Scientist: The target is a putative nucleic acid-binding protein containing a PIN domain: MPKVVCNSSPLIHLAKIGKLELLRDFFEKVLIPEAVYKECVIDGKDRDDSSNIKNASWLRVAKIKNIELKKALNSFLDEGESEAIALALQEEADLILLDDYEAREFARVYKLKIIGTIGILLKAKHTGRIASLGAVLDELGETGFWLNEDLRSEILRDAGENT

The starting design is an 85-residue minibinder: PLFRGKAREFMYYISLIRRGKFTEENREDLEELLEEFIADLKEELSPVLYELAAKEIYGIVRYAIEHPEEDLYDDRYQKYREFLQ

How does it sit on the target?

Colleague: Every structure and effect we discuss is predicted, with no measurement behind it. The binder has four helices. Its opening loop and first three helices gather around target F76, with helices 1 and 3 also lying against the target helix that bears E105 and F106. Helix 4 reaches a separate patch around target L95 and I115.

Scientist: Call the best design at each point the parent sequence. I need a binder at least that good. Does the mutant with P1M and F83L clear the bar?

Colleague: No, it is predicted to fall far short. Binder P1, in the opening loop, rests on target F76 and L77, while F83 in helix 4 meets target P2 and L95. The mutant has no reliable placement, and the pair doesn't tell us which replacement is responsible.

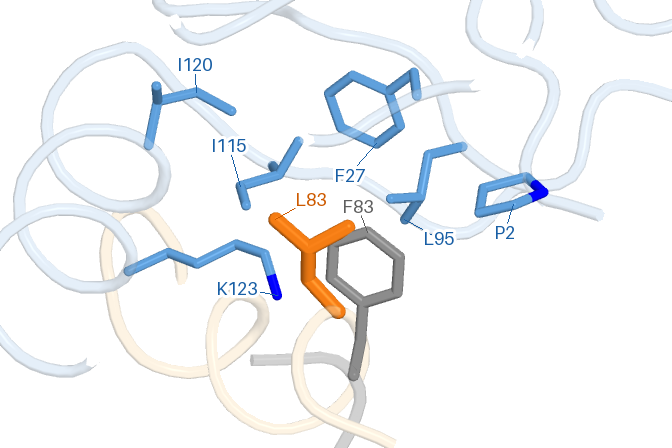
Binder F83L near target P2, L95 and I115, with the old side chain gray, the new one orange and target residues blue. Each close-up shows one of several predicted models, with close polar atoms joined by dashes; a bond that most other predictions lack is treated as absent in the text.

Scientist: If the parent sequence acquires P1M alone, which way does binding move?

Colleague: Sharply downward, in the prediction. Again no convincing pose emerges, so this replacement is damaging even without F83L. Proline's compact, rigid ring may fit against target F76 and L77 in a way flexible methionine cannot.

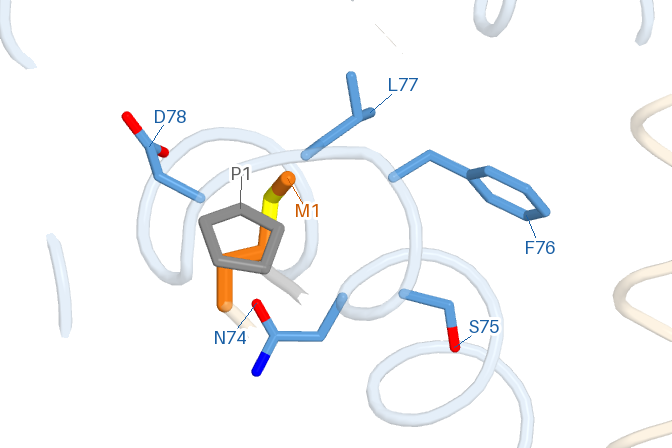
Binder P1M beside target S75, F76 and L77.

Scientist: Would I57V, in helix 3, disrupt binding?

Colleague: Yes, predicted binding weakens. Isoleucine touches both target F76 and F106, whereas valine, one carbon smaller, reaches only F76. Some helix 4 contacts also rearrange, but the likely cost is the lost hydrophobic bridge between the two rings.

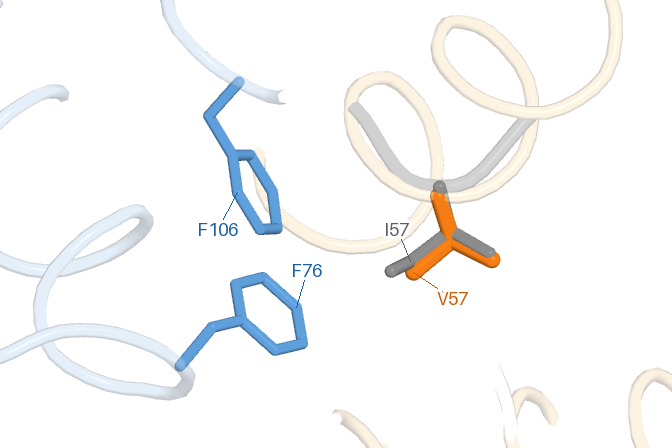
Binder I57V with target F76 and F106.

Scientist: Is I60W, further along that helix, favorable or unfavorable?

Colleague: Strongly unfavorable, as computed. Binder I60 nestles against target E105, F106 and V109, and with tryptophan the binder cannot be placed with confidence. The large indole ring probably doesn't fit where the helices meet.

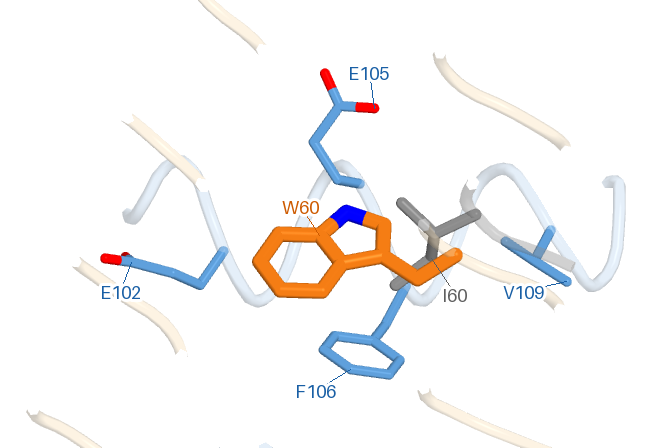
Binder I60W beside target E105, F106 and V109.

Scientist: Is the F3T mutant worse at binding than the parent sequence?

Colleague: Yes, it is predicted to be much worse. In the opening loop, binder F3 lies against target S75 and F76 and makes a backbone-to-backbone hydrogen bond with S75. The mutant has no dependable pose. Threonine has the same backbone groups, so the missing aromatic ring may be what holds the loop in position.

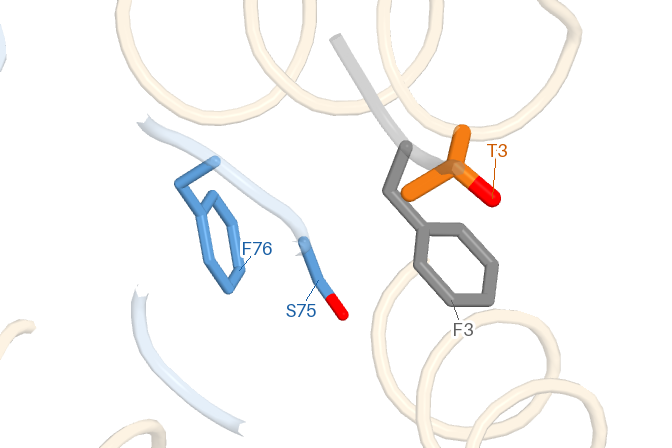
Binder F3T next to target S75 and F76.

Scientist: Might Y73M together with Y80I be expected to bind more poorly?

Colleague: Yes, far poorer binding is expected. Binder Y73, in a loop, only grazes target L151. Y80, in helix 4, contacts target L95, K113 and I114 and hydrogen-bonds to the I114 backbone. An isoleucine side chain cannot make that bond, but with two replacements and no trustworthy pose, the cause stays open.

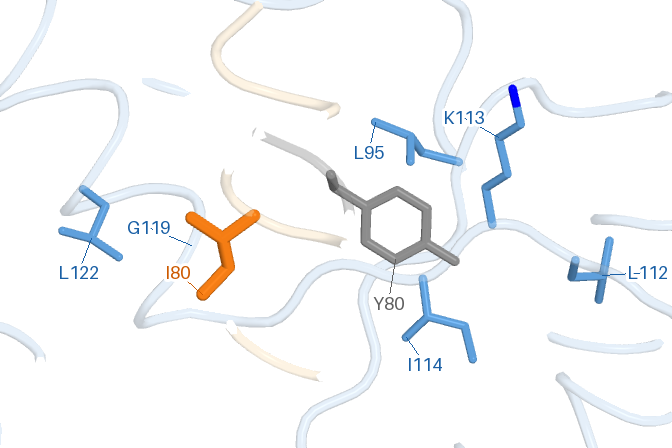
Binder Y80I among target L95, K113 and I114.

Scientist: Does I60M at least match the parent sequence?

Colleague: No, its modelled binding falls short. Methionine still meets target E105, F106 and V109. Elsewhere helix 4 gains contacts, but binder F3 loses target F76, and binder S15 and L72 lose target Y101. Taken with tryptophan, this suggests that compact, branched isoleucine seats helix 3 better than a longer or bulkier side chain.

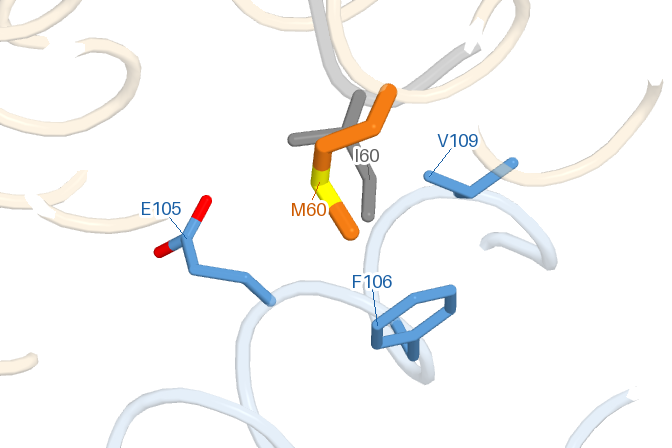
Binder I60M with target E105, F106 and V109.

Scientist: Suppose the parent sequence takes on V48Q and Y77L. Where does binding go?

Colleague: Probably nowhere; the prediction stays flat. In helix 3, V48 brushes target E68, and glutamine finds no lasting partner. In helix 4, tyrosine's contact with target L122 gives way to leucine's with target E154 and D158. Gains and losses here and elsewhere may cancel, and neither replacement is kept.

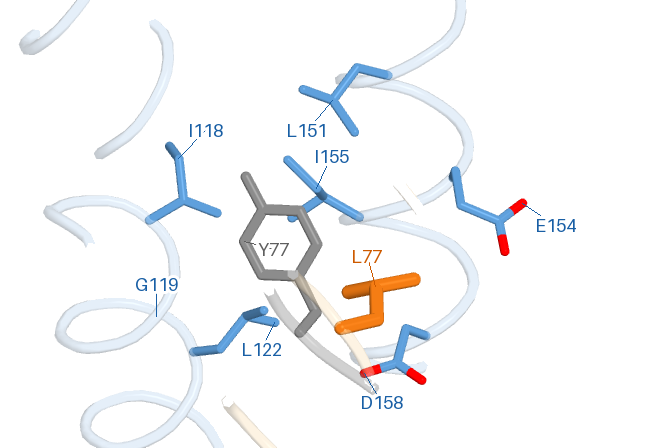
Binder Y77L near target L122, E154 and D158.

Scientist: Would F37Y with G59H disrupt binding?

Colleague: Yes, binding is predicted to suffer. In helix 2, tyrosine keeps phenylalanine's contact with target F76 and adds a hydrogen bond to the target S75 backbone. In helix 3, histidine presses on target V109, which glycine hardly reaches. But the pose shifts, and binder F3 loses its backbone bond and its packing on target S75 and F76. The new contacts seem to cost more valuable ones, though neither replacement can be singled out.

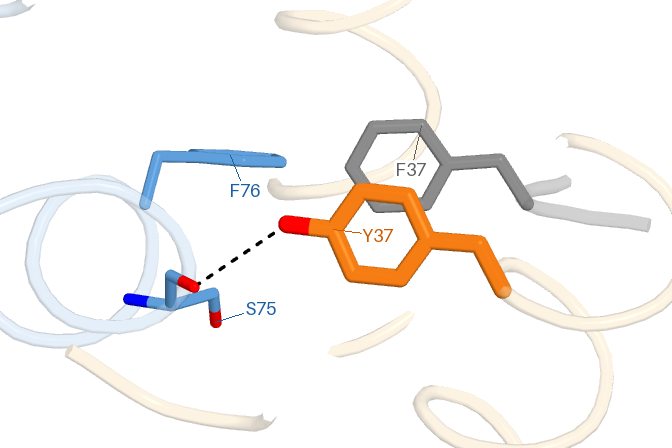
Binder F37Y beside target S75 and F76.

Scientist: Are F3Q and S15L together favorable or unfavorable?

Colleague: Very unfavorable, by prediction, and no clear pose emerges. Glutamine removes the binder ring that lies on target S75 and F76, while leucine adds bulk in helix 1, where S15 has a backbone hydrogen bond to target Y101. F3T makes the lost ring a plausible cause, but S15L may contribute.

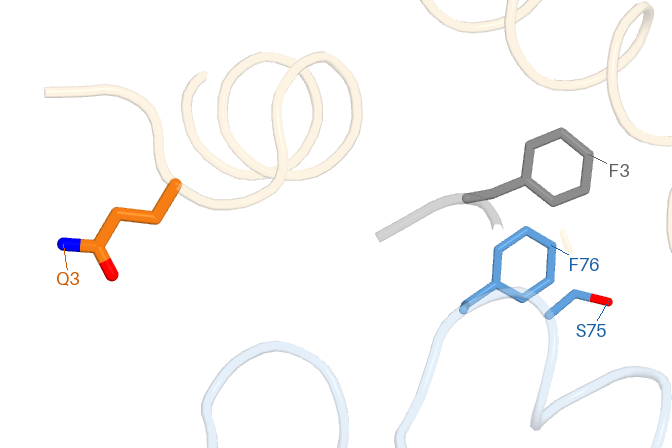
Binder F3Q near target S75 and F76, with the mutant laid onto the parent sequence's pose.

Scientist: Is the mutant with A7E and L41F a worse binder than the parent sequence?

Colleague: Yes, far worse as modelled. Binder A7 in helix 1 and L41 in helix 2 both touch target F76, and the mutant has no credible placement. Glutamate might be repelled by target E102, or phenylalanine might crowd F76; the pair doesn't separate these possibilities.

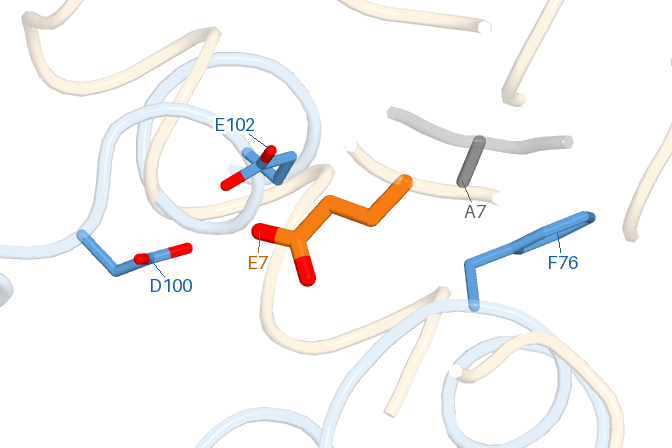
Binder A7E near target F76, D100 and E102, with the mutant superimposed on the parent sequence's pose.

Scientist: Does L72I meet the standard of the parent sequence?

Colleague: Yes, it is predicted to match it, though it isn't carried forward. Either side chain in this binder loop rests on target Y101, as seems reasonable for hydrophobic residues of equal size. Binder Y80 trades partners, with no evident net effect.

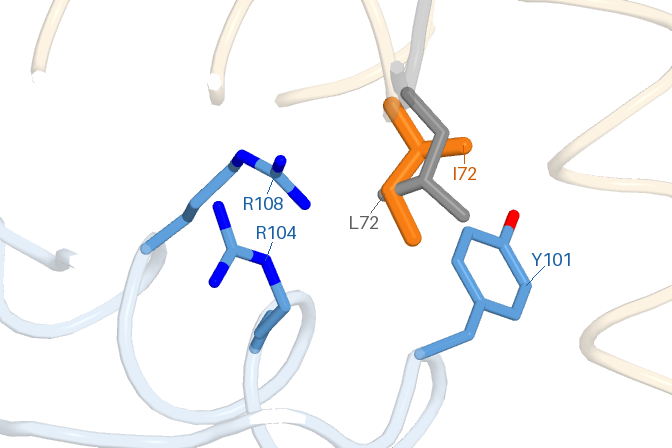
Binder L72I with target Y101, R104 and R108.

Scientist: If the parent sequence acquires F3L, which direction does binding take?

Colleague: Steeply downward, according to the prediction, with no reliable pose. Leucine is hydrophobic, yet like threonine it fails to stand in for phenylalanine. I infer that the loop needs a broad, flat ring against target S75 and F76.

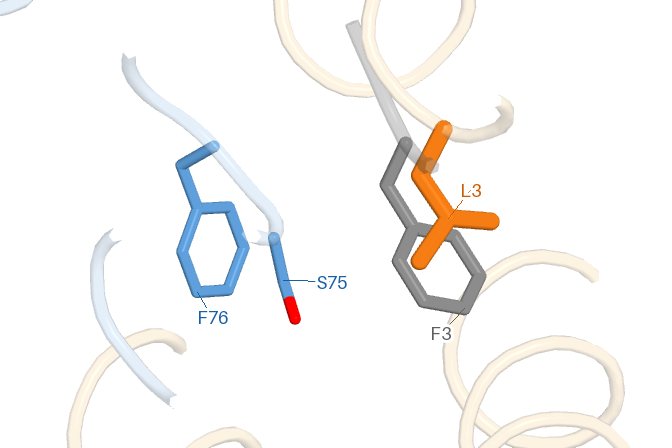
Binder F3L beside target S75 and F76.

Scientist: Would L2K, in the same loop, disrupt binding?

Colleague: No, it enhances predicted binding and joins the parent sequence. Leucine and lysine both merely skim target N74 and S75, so the local contacts don't explain the gain. Further away, binder D74 and D75 pick up target L151 and I115 respectively, while binder Y80 loses its hydrogen bond.

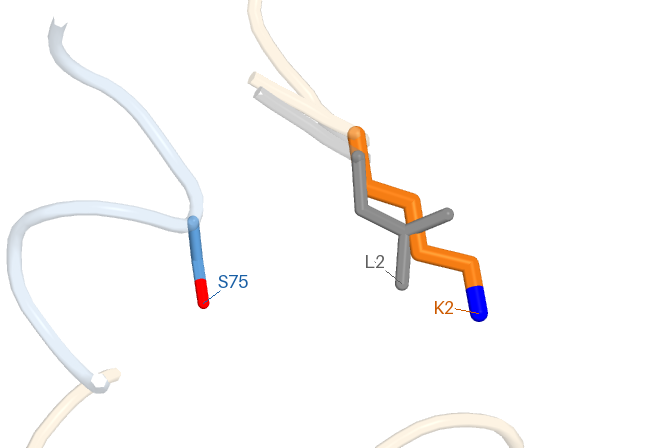
Binder L2K near target S75.

Scientist: Is E56L, in helix 3, favorable or unfavorable?

Colleague: Favorable in the prediction, and it is kept alongside L2K. Glutamate lies against target L73, F106 and Y110 and hydrogen-bonds to Y110. Leucine gives up the bond, keeps those neighbors and adds target V109. Taking a charged group out of water is costly, so this largely hydrophobic patch probably suits leucine better.

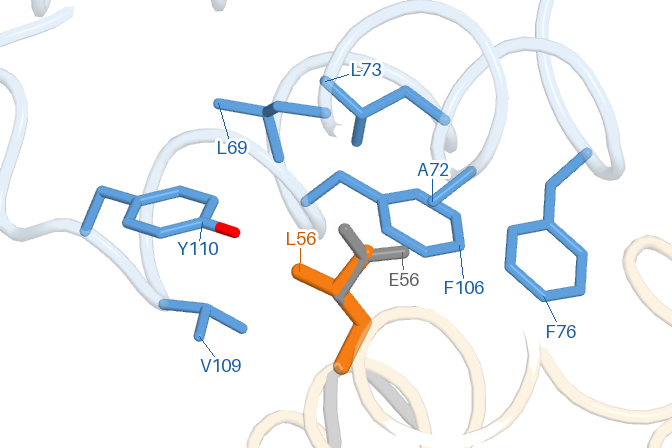
Binder E56L among target L73, F106, V109 and Y110.

Scientist: Is the I14V mutant worse at binding than this parent sequence?

Colleague: No, they are computed to be comparable. In helix 1, isoleucine leans on target E105, while valine only brushes target Y101 and E105. That packing apparently contributes little, and the parent sequence keeps I14.

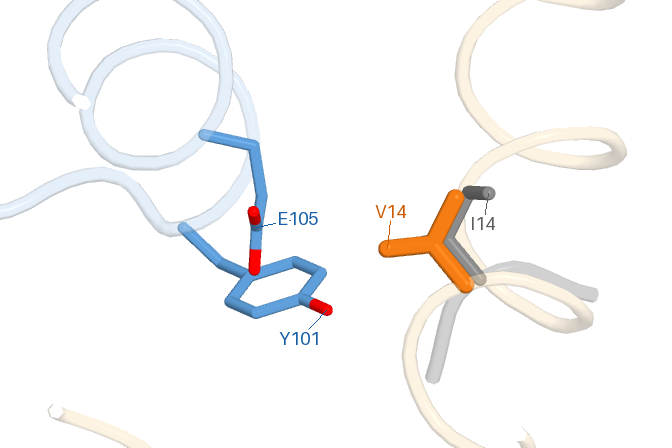
Binder I14V next to target Y101 and E105.

Scientist: Might A7N with L52I bind more poorly?

Colleague: No, better binding is expected, and both are carried forward. In helix 1, asparagine retains alanine's contact with target F76, reaches target F106 and hydrogen-bonds to target E102. Its neutral amide can donate that bond, as charged glutamate cannot. In helix 3, isoleucine keeps leucine's contacts with target E68 and A72 and adds L69. Binder K2 also gains a backbone bond to target S75. Either replacement, or both, could account for the gain.

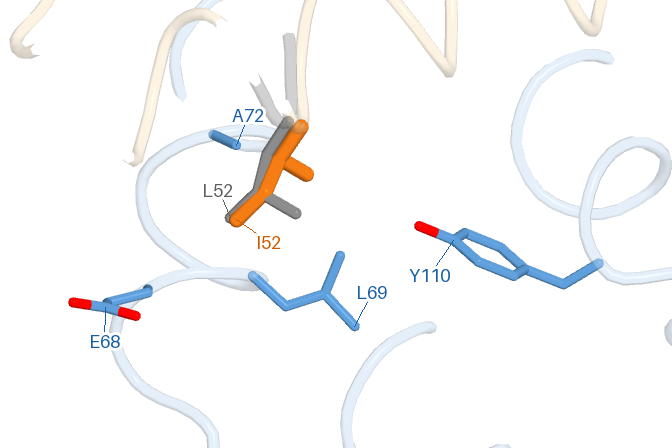
Binder L52I beside target E68, L69 and A72.

Scientist: Does L41E give a binder at least as good as the parent sequence?

Colleague: No, it is predicted to miss by a wide margin. From helix 2, binder L41 helps enclose target F76, and with glutamate no convincing complex emerges. A charge in that hydrophobic pocket is the likely problem, so leucine stays.

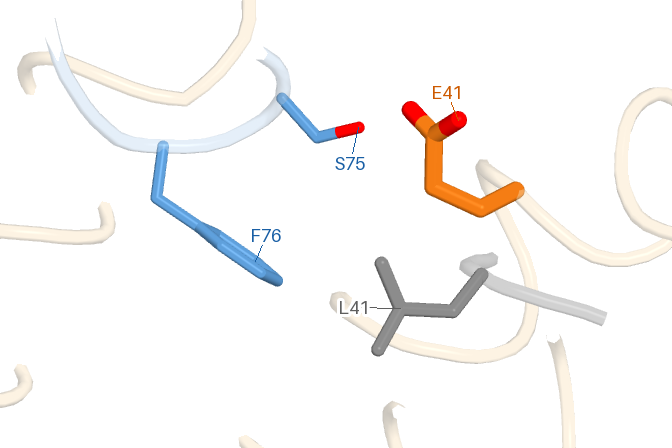
Binder L41E near target S75 and F76, with the mutant overlaid on the parent sequence's pose.

Scientist: Which design comes out best overall?

Colleague: The one carrying L2K, A7N, L52I and E56L. It has a confidently modelled interface and is predicted to bind far better than the starting design. Its sequence is: PKFRGKNREFMYYISLIRRGKFTEENREDLEELLEEFIADLKEELSPVLYEIAAKLIYGIVRYAIEHPEEDLYDDRYQKYREFLQ

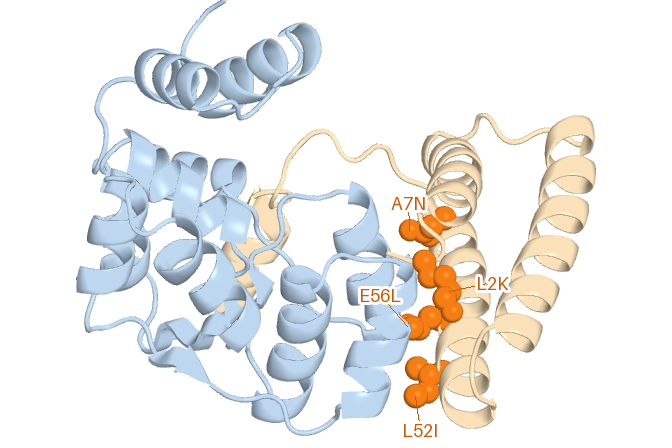
The whole final complex, with the target pale blue, the binder pale orange and side chains that differ from the start as orange spheres.

Scientist: So what does this target want from a binder?

Colleague: The predictions favor a close-fitting, mostly hydrophobic pocket around target F76, built from binder P1, F3, F37, L41, A53 and I57, with backbone hydrogen bonds tying the opening loop to target S75. They prefer proline at binder position 1, an aromatic ring at 3, leucine at 41 and an isoleucine at 57 that also reaches target F106. Against target F106 and V109, they favor leucine at 56 and compact isoleucine at 60. Asparagine at 7, bonding to target E102, and isoleucine at 52 are favored as a pair, and lysine at 2 for reasons that remain unclear.

Binder positions 14 and 72 appear to tolerate conservative replacements, and 48 and 77 tolerate the pair tried. The predictions argue against removing the ring at 3, putting a negative charge at 41, shortening 57, lengthening or enlarging 60, and adding contacts that pull the opening loop away from target S75 and F76.